The target was a DNA-binding response regulator from Gammaproteobacteria, possibly a single domain of it.

Target sequence: MTSAVAAPRILVVDDHRKIRDPLAVYLRRHEFEVRTAEDAAGMWQLLRQQAFDVIVLDVMLPDGDGFELCSRLHRREKIPVILLTARDTCADRVRGLDIGADDYVTKPFEPRELVGYVGAALA

Starting antibody Fv, with heavy (HC) and light (LC) chains each numbered sequentially: VH: QVQLQQSGPEVVKPGASVKMSCKASGYTFADYFLHWVRQKPGQGLDWIGYIYAAIGKTDYDEKFKGKATLTSDTSTSTAYMELSSLRSEDTAVYYCARSGDLSTPNFAFVYWGQGTLVTVSS VL: DIVMTQSPDSLAVSLGERVTMNCKSSQSVLYRSSKLNLLAWYQQKPGQSPKLLIYWASTRQSGVPDRFSGSGSGTDFTLTISSVQAEDVAVYYCQQSLGRDTFGGGTKLEIK

Here is the predicted structure of the unmutated complex.
Amino acid sequence: MTSAVAAPRILVVDDHRKIRDPLAVYLRRHEFEVRTAEDAAGMWQLLRQQAFDVIVLDVMLPDGDGFELCSRLHRREKIPVILLTARDTCADRVRGLDIGADDYVTKPFEPRELVGYVGAALA
Amino acid sequence: QVQLQQSGPEVVKPGASVKMSCKASGYTFADYFLHWVRQKPGQGLDWIGYIYAAIGKTDYDEKFKGKATLTSDTSTSTAYMELSSLRSEDTAVYYCARSGDLSTPNFAFVYWGQGTLVTVSS
Amino acid sequence: DIVMTQSPDSLAVSLGERVTMNCKSSQSVLYRSSKLNLLAWYQQKPGQSPKLLIYWASTRQSGVPDRFSGSGSGTDFTLTISSVQAEDVAVYYCQQSLGRDTFGGGTKLEIK
């Protein structure tokens, strides 16, 4: 009997299907196990159902502020969080650092850059 | 070098169905949203829906639900649209179009096929 | 669904004139996560497929002449042609991509 090396488990939370779905596909090609949610409610439901190693979290969700969610995640789950933010939002970057985010990626983003941030968060 | 090559014109009778194709080249077919758009003679553009082949996901404008069925064959890089129960007002040119990717900013339709004319006449 | 309304339905101008045409959406097309307006403009010449001119409300697609420009935000958008050329005879469509994609009814440009 051989033990399989478990793929890192990534949760992608973004309400826009044209970002969420392609990002999940791209990450799966880089040997990650990926689940998706389109809002904060879906995120919390998945977190109750299984463990995750990194959360990629959109700042702007229909039912929540990603900065507040990141703060709650930092206090409760200790799961690394990478925020997806607007390019011209310097204040949001500072806010993210203040609330324990592991890093930021600006939209629109290069998918290879995000894979690098996920890898760093796993280390 | 991205190309979307659509199937040739169709002439059909009312009540029939038609299935048209859009063959993609120059990119990884499954990785992009492929959209379909109707243009009736002398009229504007109507979005029909999309297919995202990587995960088999489709979405439709409400008025095309039950009318249009979007499928694809990733092994041939070909998208298909079937239109059912055709009536004379379904006479139109039907385009396929591809949107951009995550890194180049847009959900706009950068590449378009040449269109497939469907004529419904008795 | 987000309804897109273009005005005017048609216009005719002399060569070299500046033209503007308008596009209004029934709700904001600003994608707040990126702070980009998901609004595009297309040109369709007679007998041809549509061609992307502008995306993100104001970014010109590669290969599009700089006489074409887009502006606006939220719900109100404008396409401007600074000096109309004979080859600009076409119908122009706006499109939003924040929700299910929808197009405006078009503005027909003629030379007169």
């Amino acid at each position: 009997m051989t033990s399989a090396v478990a793929a890192p488990r990534i949760l992608v939370v973004d309400d826009h299907r044209k970002i969420r779905d392609p990002l999940a596909v791209y990450l799966r090609r880089h040997e990650f196990e990926v689940r998706t949610a389109e809002d904060a409610a879906g995120m919390w439901q998945l977190l109750r159902q299984q463990a995750f190693d990194v959360i990629v979290l959109d700042v702007m969700l229909p039912d929540g502020d990603g900065f507040e969610l990141c703060s709650r995640l930092h206090r409760r789950e200790k799961i690394p969080v990478i925020l997806l933010t607007a390019r011209d939002t310097c204040a949001d970057r500072v806010r993210g650092l203040d609330i324990g985010a592991d890093d930021y990626v600006t939209k629109p983003f290069e998918p290879r850059e995000l894979v690098g941030y996920v890898g760093a968060a796993l280390a | 070098q991205v190309q979307l090559q659509q199937s040739g014109p169709e002439v059909v009778k009312p009540g029939a169905s038609v299935k048209m194709s859009c063959k993609a080249s120059g990119y990884t077919f499954a990785d992009y949203f492929l959209h379909w758009v109707r243009q009736k003679p002398g009229q504007g553009l109507d979005w029909i829906g999309y297919i995202y082949a990587a995960i088999g996901k489709t979405d439709y404008d409400e008025k095309f639900k039950g009318k249009a069925t979007l499928t694809s064959d990733t092994s041939t890089s070909t998208a298909y649209m079937e239109l059912s129960s055709l009536r004379s007002e379904d006479t139109a040119v039907y385009y396929c179009a591809r949107s951009g990717d995550l890194s180049t900013p847009n959900f706009a339709f950068v590449y378009w096929g040449q269109g497939t004319l469907v004529t419904v006449s008795s | 669904d987000i309804v897109m309304t273009q005005s005017p339905d048609s216009l005719a101008v002399s060569l070299g004139e500046r033209v503007t045409m308008n596009c209004k959406s029934s709700q904001s097309v600003l994608y707040r996560s990126s702070k980009l307006n998901l609004l595009a403009w297309y040109q369709q010449k007679p007998g041809q497929s549509p061609k992307l001119l502008i995306y993100w409300a104001s970014t010109r697609q590669s290969g599009v002449p700089d006489r074409f420009s887009g502006s606006g935000s939220g719900t109100d958008f404008t396409l401007t042609i600074s000096s109309v050329q004979a080859e600009d005879v076409a119908v122009y469509y706006c499109q939003q991509s924040l929700g299910r994609d929808t197009f405006g009814g078009g503005t027909k440009l003629e030379i007169k």

All structures and effects on binding were computed predictions, not measurements.

With HC Ile55→Leu engineered into CDR-H2, the target was predicted to find the antibody a tighter partner. Isoleucine had rested against target Asp21, whereas leucine also reached Val25. Branching farther from the backbone probably suited this helical surface. The mutant became the current lead.

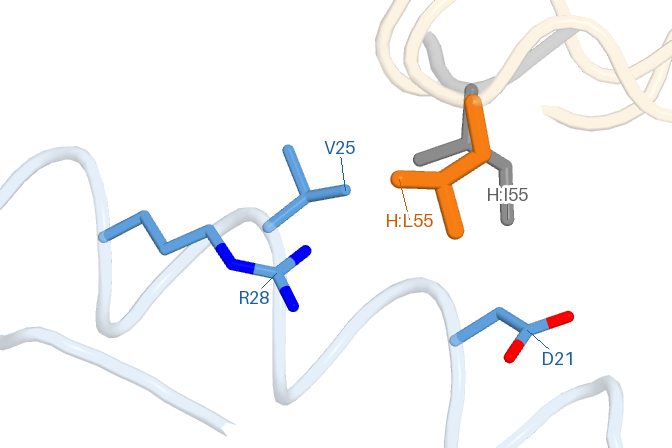
HC Ile55→Leu beside target Asp21, Val25 and Arg28, with the old side chain gray, the new one orange and target residues blue. These views use one predicted model apiece and draw its polar contacts as dashes; the discussion ignores those that don't recur across predictions.

In terms of predicted binding, HC Leu102→Ile in CDR-H3 was a step backward from the current lead. Leucine had nestled among target Ile19, Pro22, Leu23, Phe109 and Pro111, but isoleucine retained only Pro111. Since the two are isomers, this hydrophobic patch appeared sensitive to shape.

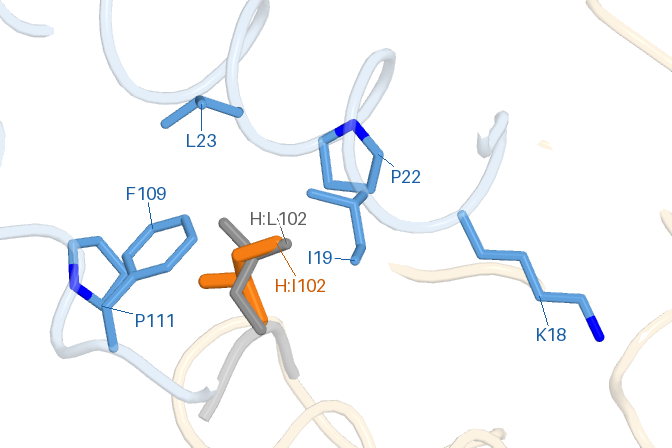
HC Leu102→Ile with target Lys18, Ile19, Pro22, Leu23, Phe109 and Pro111.

The mutant combining HC Leu55→Gly with LC Ser97→Gly in CDR-L3 was assessed next, and its modelled binding was far weaker than the current lead's. HC Gly55 left target Asp21 and only grazed Val25, while HC Phe107 lost target His16, Lys18 and Ile19. A new hydrogen bond from the LC Gly97 backbone to target Lys18 apparently could not compensate. Lost packing and greater loop flexibility were plausible causes, though neither mutation could be blamed individually.

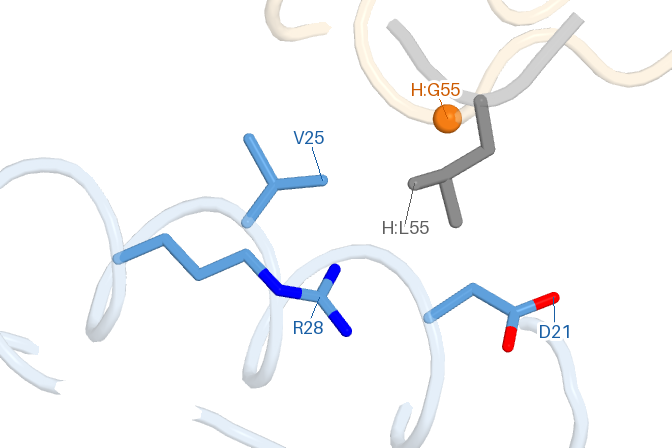
HC Leu55→Gly with target Asp21, Val25 and Arg28.

Given LC Ser34→Glu in CDR-L1, the antibody was expected to be a looser partner. Serine had lain against target Lys107, as had neighboring LC Ser33, and both contacts disappeared. Although opposite in charge to that lysine, the glutamate found no lasting partner.

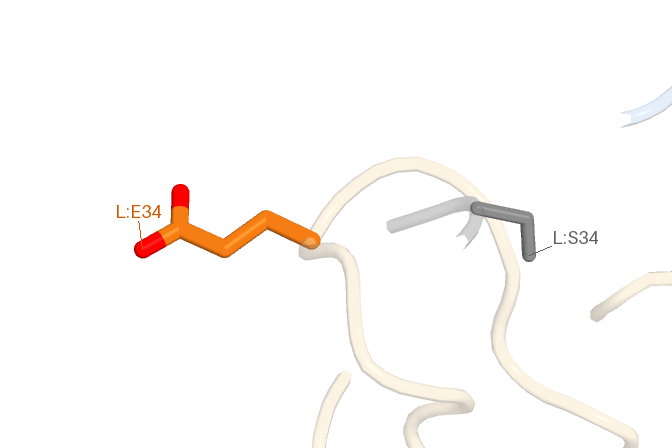
LC Ser34→Glu, with the old binder laid onto the new pose and no target residue close enough to draw.

For predicted binding, LC Asp101→Ile in CDR-L3 was a large step backward. Aspartate had formed a salt bridge with target Lys18, which a hydrocarbon side chain cannot do. The mutant could not be placed reliably on the target, so its contacts were unknown, but the result suggested that this charge pair mattered.

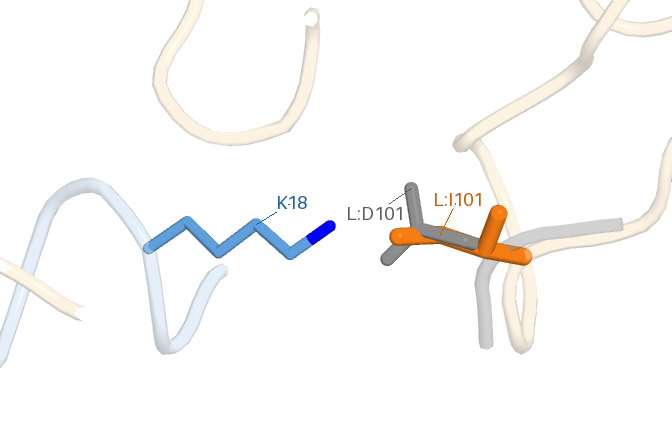
LC Asp101→Ile laid onto the earlier design's pose, with target Lys18.

For the HC Leu102→Trp mutant, computed binding was about on par with the current lead's. The indole covered most of leucine's patch, exchanging target Ile19 for Tyr26. Elsewhere, LC Tyr31 lost its hydrogen bond to target Asp14, and LC Trp56 left target Pro108. The patch seemed to accept bulk at some cost to the light chain, and leucine was kept.

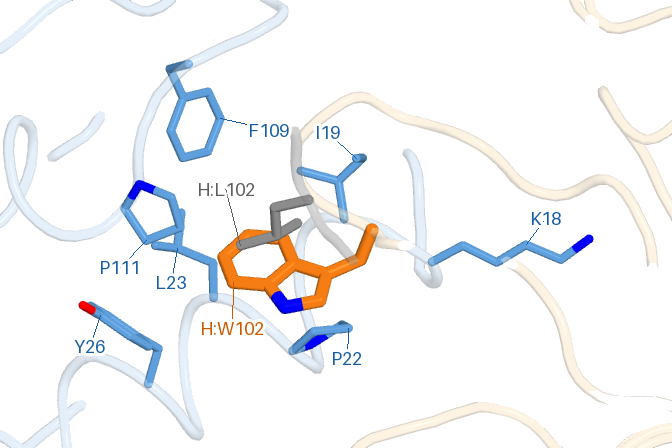
HC Leu102→Trp with target Lys18, Ile19, Pro22, Leu23, Tyr26, Phe109 and Pro111.

With HC Phe107→Tyr in CDR-H3 and LC Leu98→Ala in CDR-L3, the target was predicted to find the antibody a much looser partner. Tyrosine preserved the packing against target His16, Lys18 and Ile19 and added a hydrogen bond involving the backbone with Lys18. However, LC residue 98 lost its backbone hydrogen bond to target His16, and HC Tyr50 its bond to target Arg17. With other bonds forming elsewhere, the contacts did not explain so large a decline or assign it to either mutation.

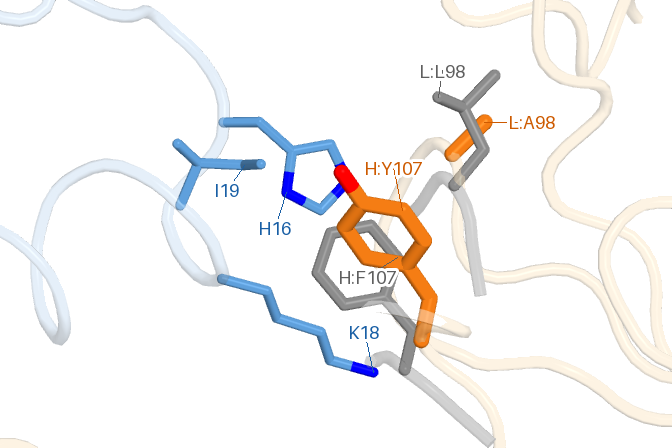
HC Phe107→Tyr and LC Leu98→Ala with target His16, Lys18 and Ile19.

In modelled binding, HC Phe107→Leu was neither a clear gain nor a clear loss. Leucine kept target Lys18 but gave up His16 and Ile19, while HC Thr104 moved against target Ile19. The loop may have compensated by redistributing its packing, so the ring appeared dispensable. The current lead stayed unchanged.

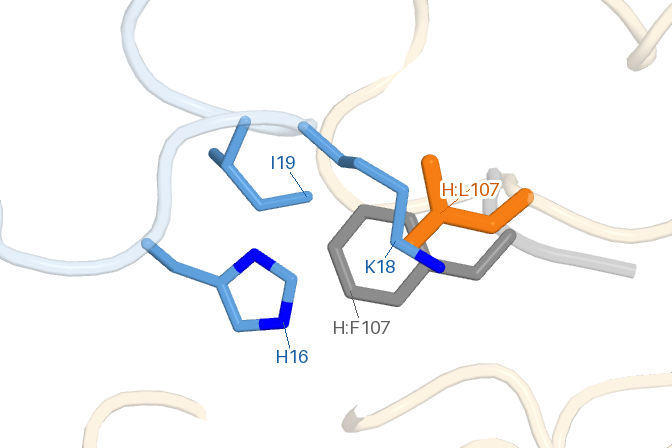
HC Phe107→Leu with target His16, Lys18 and Ile19.

The mutant carrying HC Ser99→Asp in CDR-H3 had stronger predicted binding than the current lead. Serine had made no persistent contact, whereas aspartate lay against target Lys18 and formed a salt bridge with it. Several surrounding hydrogen bonds shifted, but a further carboxylate at this lysine was the likeliest benefit. This mutant became the current lead.

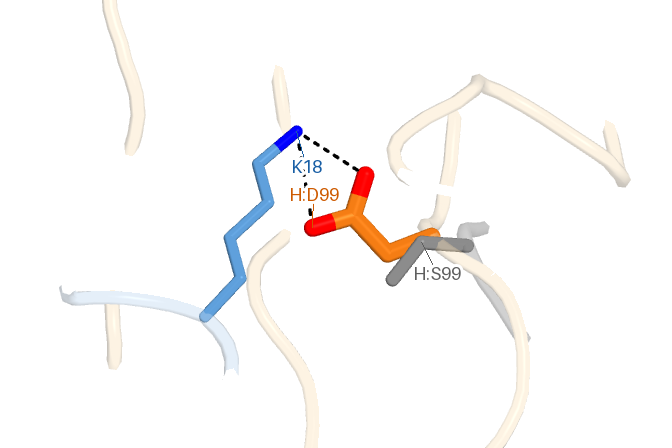
HC Ser99→Asp with target Lys18.

Introducing HC Phe33→Tyr in CDR-H1 with LC Gln61→Ala in CDR-L2 was expected to give the target a tighter partner. Phenylalanine had touched target Arg17, Lys18 and Pro22. Tyrosine traded Pro22 for Asp21 and hydrogen-bonded to both Asp21 and the Arg17 backbone, as befits a hydroxyl at a polar site. LC residue 61 made no steady contact in either form, which pointed toward the tyrosine without isolating its effect. Both mutations entered the current lead.

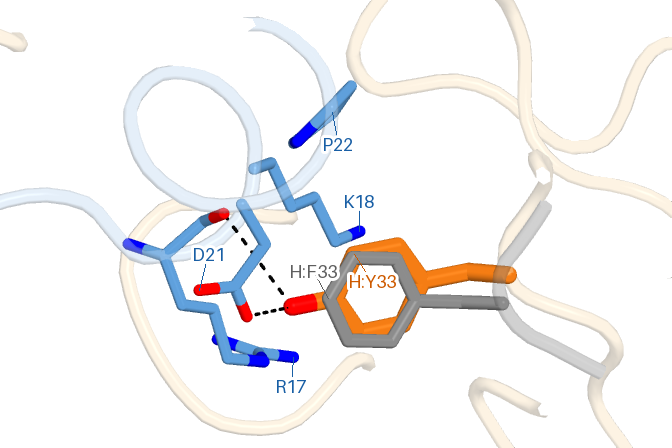
HC Phe33→Tyr with target Arg17, Lys18, Asp21 and Pro22.

In terms of computed binding, HC Asp99→Thr was a major setback. The salt bridge to target Lys18 vanished, HC Tyr33 lost packing against target Arg17 and Asp21, and LC Asp101 lost a salt bridge to target Arg17. Like serine before it, threonine failed to engage the target, reinforcing the inference that this position needed a carboxylate.

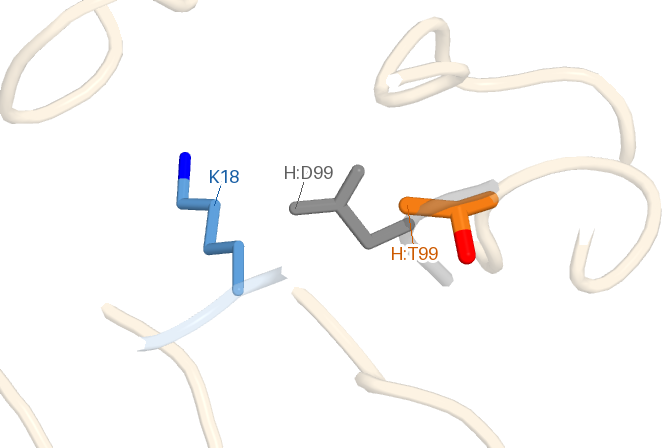
HC Asp99→Thr with target Lys18.

When HC Asn106→Val in CDR-H3 was assessed, predicted binding was weaker than the current lead's. Asparagine had only brushed target Ile19 and Pro108, and valine made no stable contact. Hydrogen bonds from LC Tyr31 to target Asp15 and from the LC Leu98 backbone to target His16 were lost, suggesting an indirect effect through loop shape.

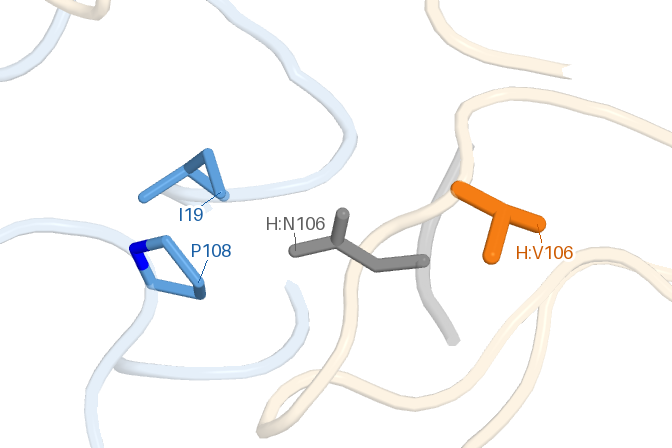
HC Asn106→Val with target Ile19 and Pro108.

Engineered into the current lead, LC Ser34→Glu was predicted to make the antibody a looser partner. This time glutamate kept serine's contact with target Lys107 and formed a salt bridge, but LC Tyr31 lost its hydrogen bond to that lysine. Glutamate had thus fared worse with or without the bridge, perhaps because its size or charge disturbed CDR-L1.

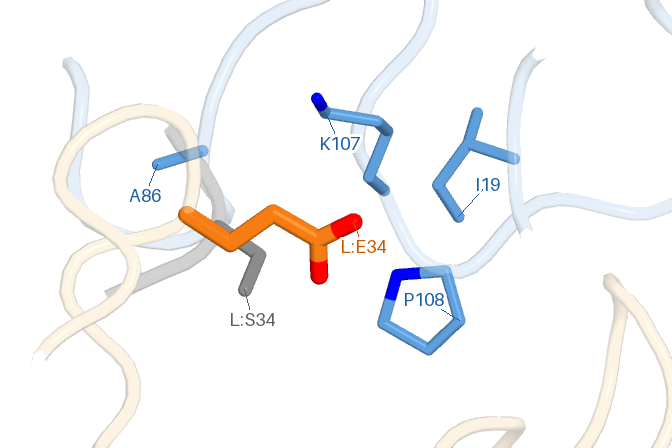
LC Ser34→Glu with target Ile19, Ala86, Lys107 and Pro108.

For expected binding, HC Thr28→Ser in CDR-H1 was essentially neutral. Threonine had just skimmed target Arg29, and serine had no steady contact. The methyl group probably contributed little at this edge, and the mutation was not retained.

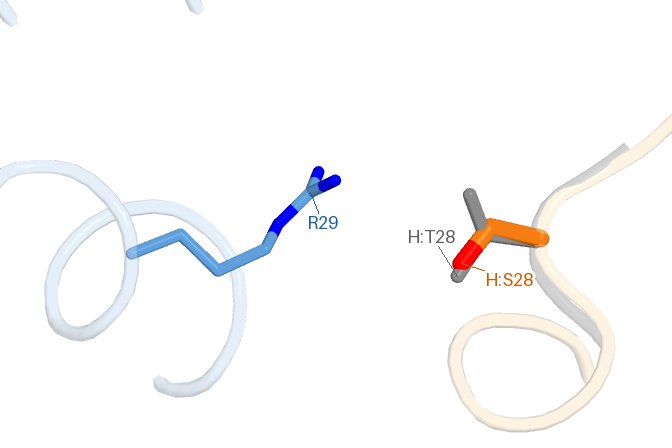
HC Thr28→Ser with target Arg29.

The mutant with LC Tyr31→Arg and LC Leu36→Lys, both in CDR-L1, had weaker modelled binding than the current lead. Tyrosine had hydrogen-bonded to target Asp14, Asp15 and Lys107. Arginine formed salt bridges with target Asp14, Asp15 and Asp58, but brought positive charge close to Lys107. LC Lys36 gave up a faint contact with target Pro108. Repulsion or the cost of desolvating charges may have outweighed the bridges, although the two mutations were not separated.

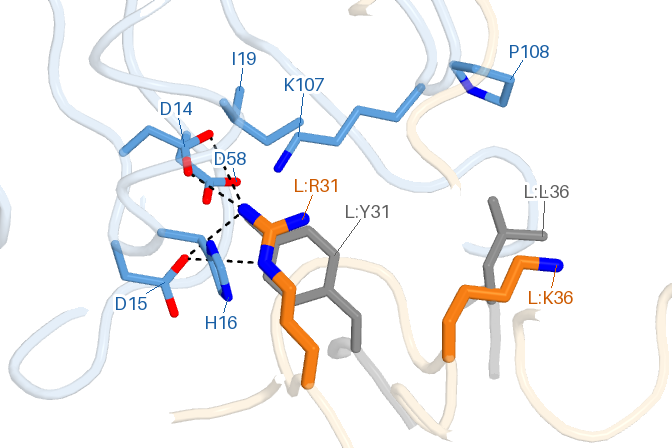
LC Tyr31→Arg and LC Leu36→Lys with target Asp14, Asp15, His16, Ile19, Asp58, Lys107 and Pro108.

With HC Tyr52→Phe in CDR-H2, the target was predicted to find the antibody a virtually unchanged partner. Both rings lay against target Asp21 and Val25, and phenylalanine also touched Pro22. The hydroxyl appeared unimportant here, and the current lead was kept.

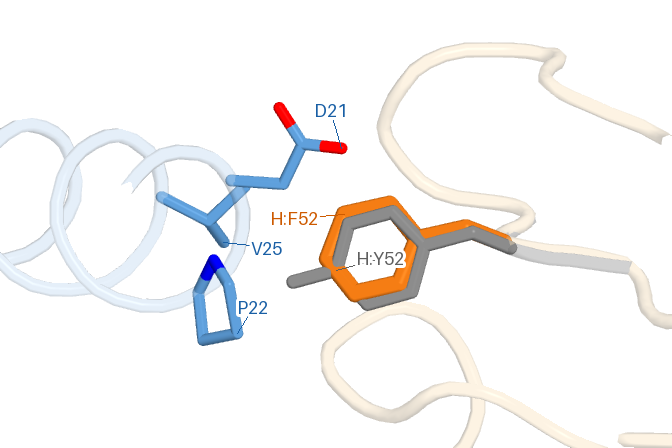
HC Tyr52→Phe with target Asp21, Pro22 and Val25.

The best design carried HC Phe33→Tyr, HC Ile55→Leu, HC Ser99→Asp and LC Gln61→Ala. Its interface was modelled with confidence, and its predicted binding was far stronger than that of the starting antibody.

Final sequence: VH: QVQLQQSGPEVVKPGASVKMSCKASGYTFADYYLHWVRQKPGQGLDWIGYIYAALGKTDYDEKFKGKATLTSDTSTSTAYMELSSLRSEDTAVYYCARDGDLSTPNFAFVYWGQGTLVTVSS VL: DIVMTQSPDSLAVSLGERVTMNCKSSQSVLYRSSKLNLLAWYQQKPGQSPKLLIYWASTRASGVPDRFSGSGSGTDFTLTISSVQAEDVAVYYCQQSLGRDTFGGGTKLEIK

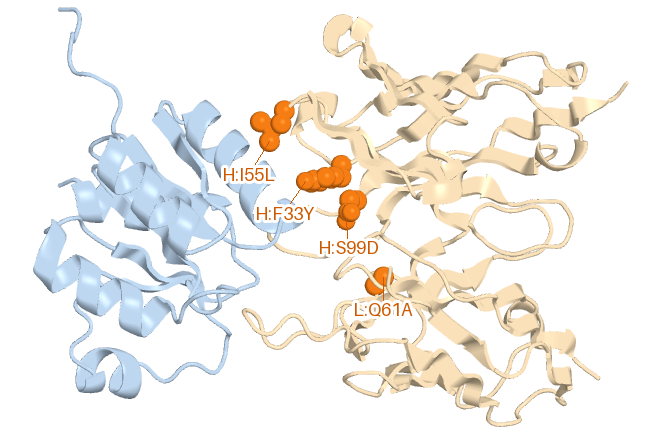
The final complex, with the target pale blue, the binder pale orange and side chains differing from the start as orange spheres.

Overall, the predictions favored carboxylates at HC 99 and LC 101, facing target Lys18 and, for the latter, Arg17. Beside them, they favored tyrosine at HC 33, able to bond with target Asp21 and the Arg17 backbone. Leucine suited both HC 55, against target Val25, and HC 102, in the hydrophobic patch around target Pro22 and Phe109. The best design also kept neutral LC Tyr31 among the mixed charges of target Asp14, Asp15 and Lys107. Tryptophan at HC 102, leucine at HC 107, phenylalanine at HC 52 and serine at HC 28 were tolerated without benefit.

The predictions disfavored removing either carboxylate, placing β-branched residues at HC 102 or HC 106, and introducing glutamate at LC 34. The paired glycines, the paired positive charges in CDR-L1, and HC Tyr107 with LC Ala98 also fared poorly. A new salt bridge accompanied better predicted binding at target Lys18, but not around Lys107 and its acidic neighbors.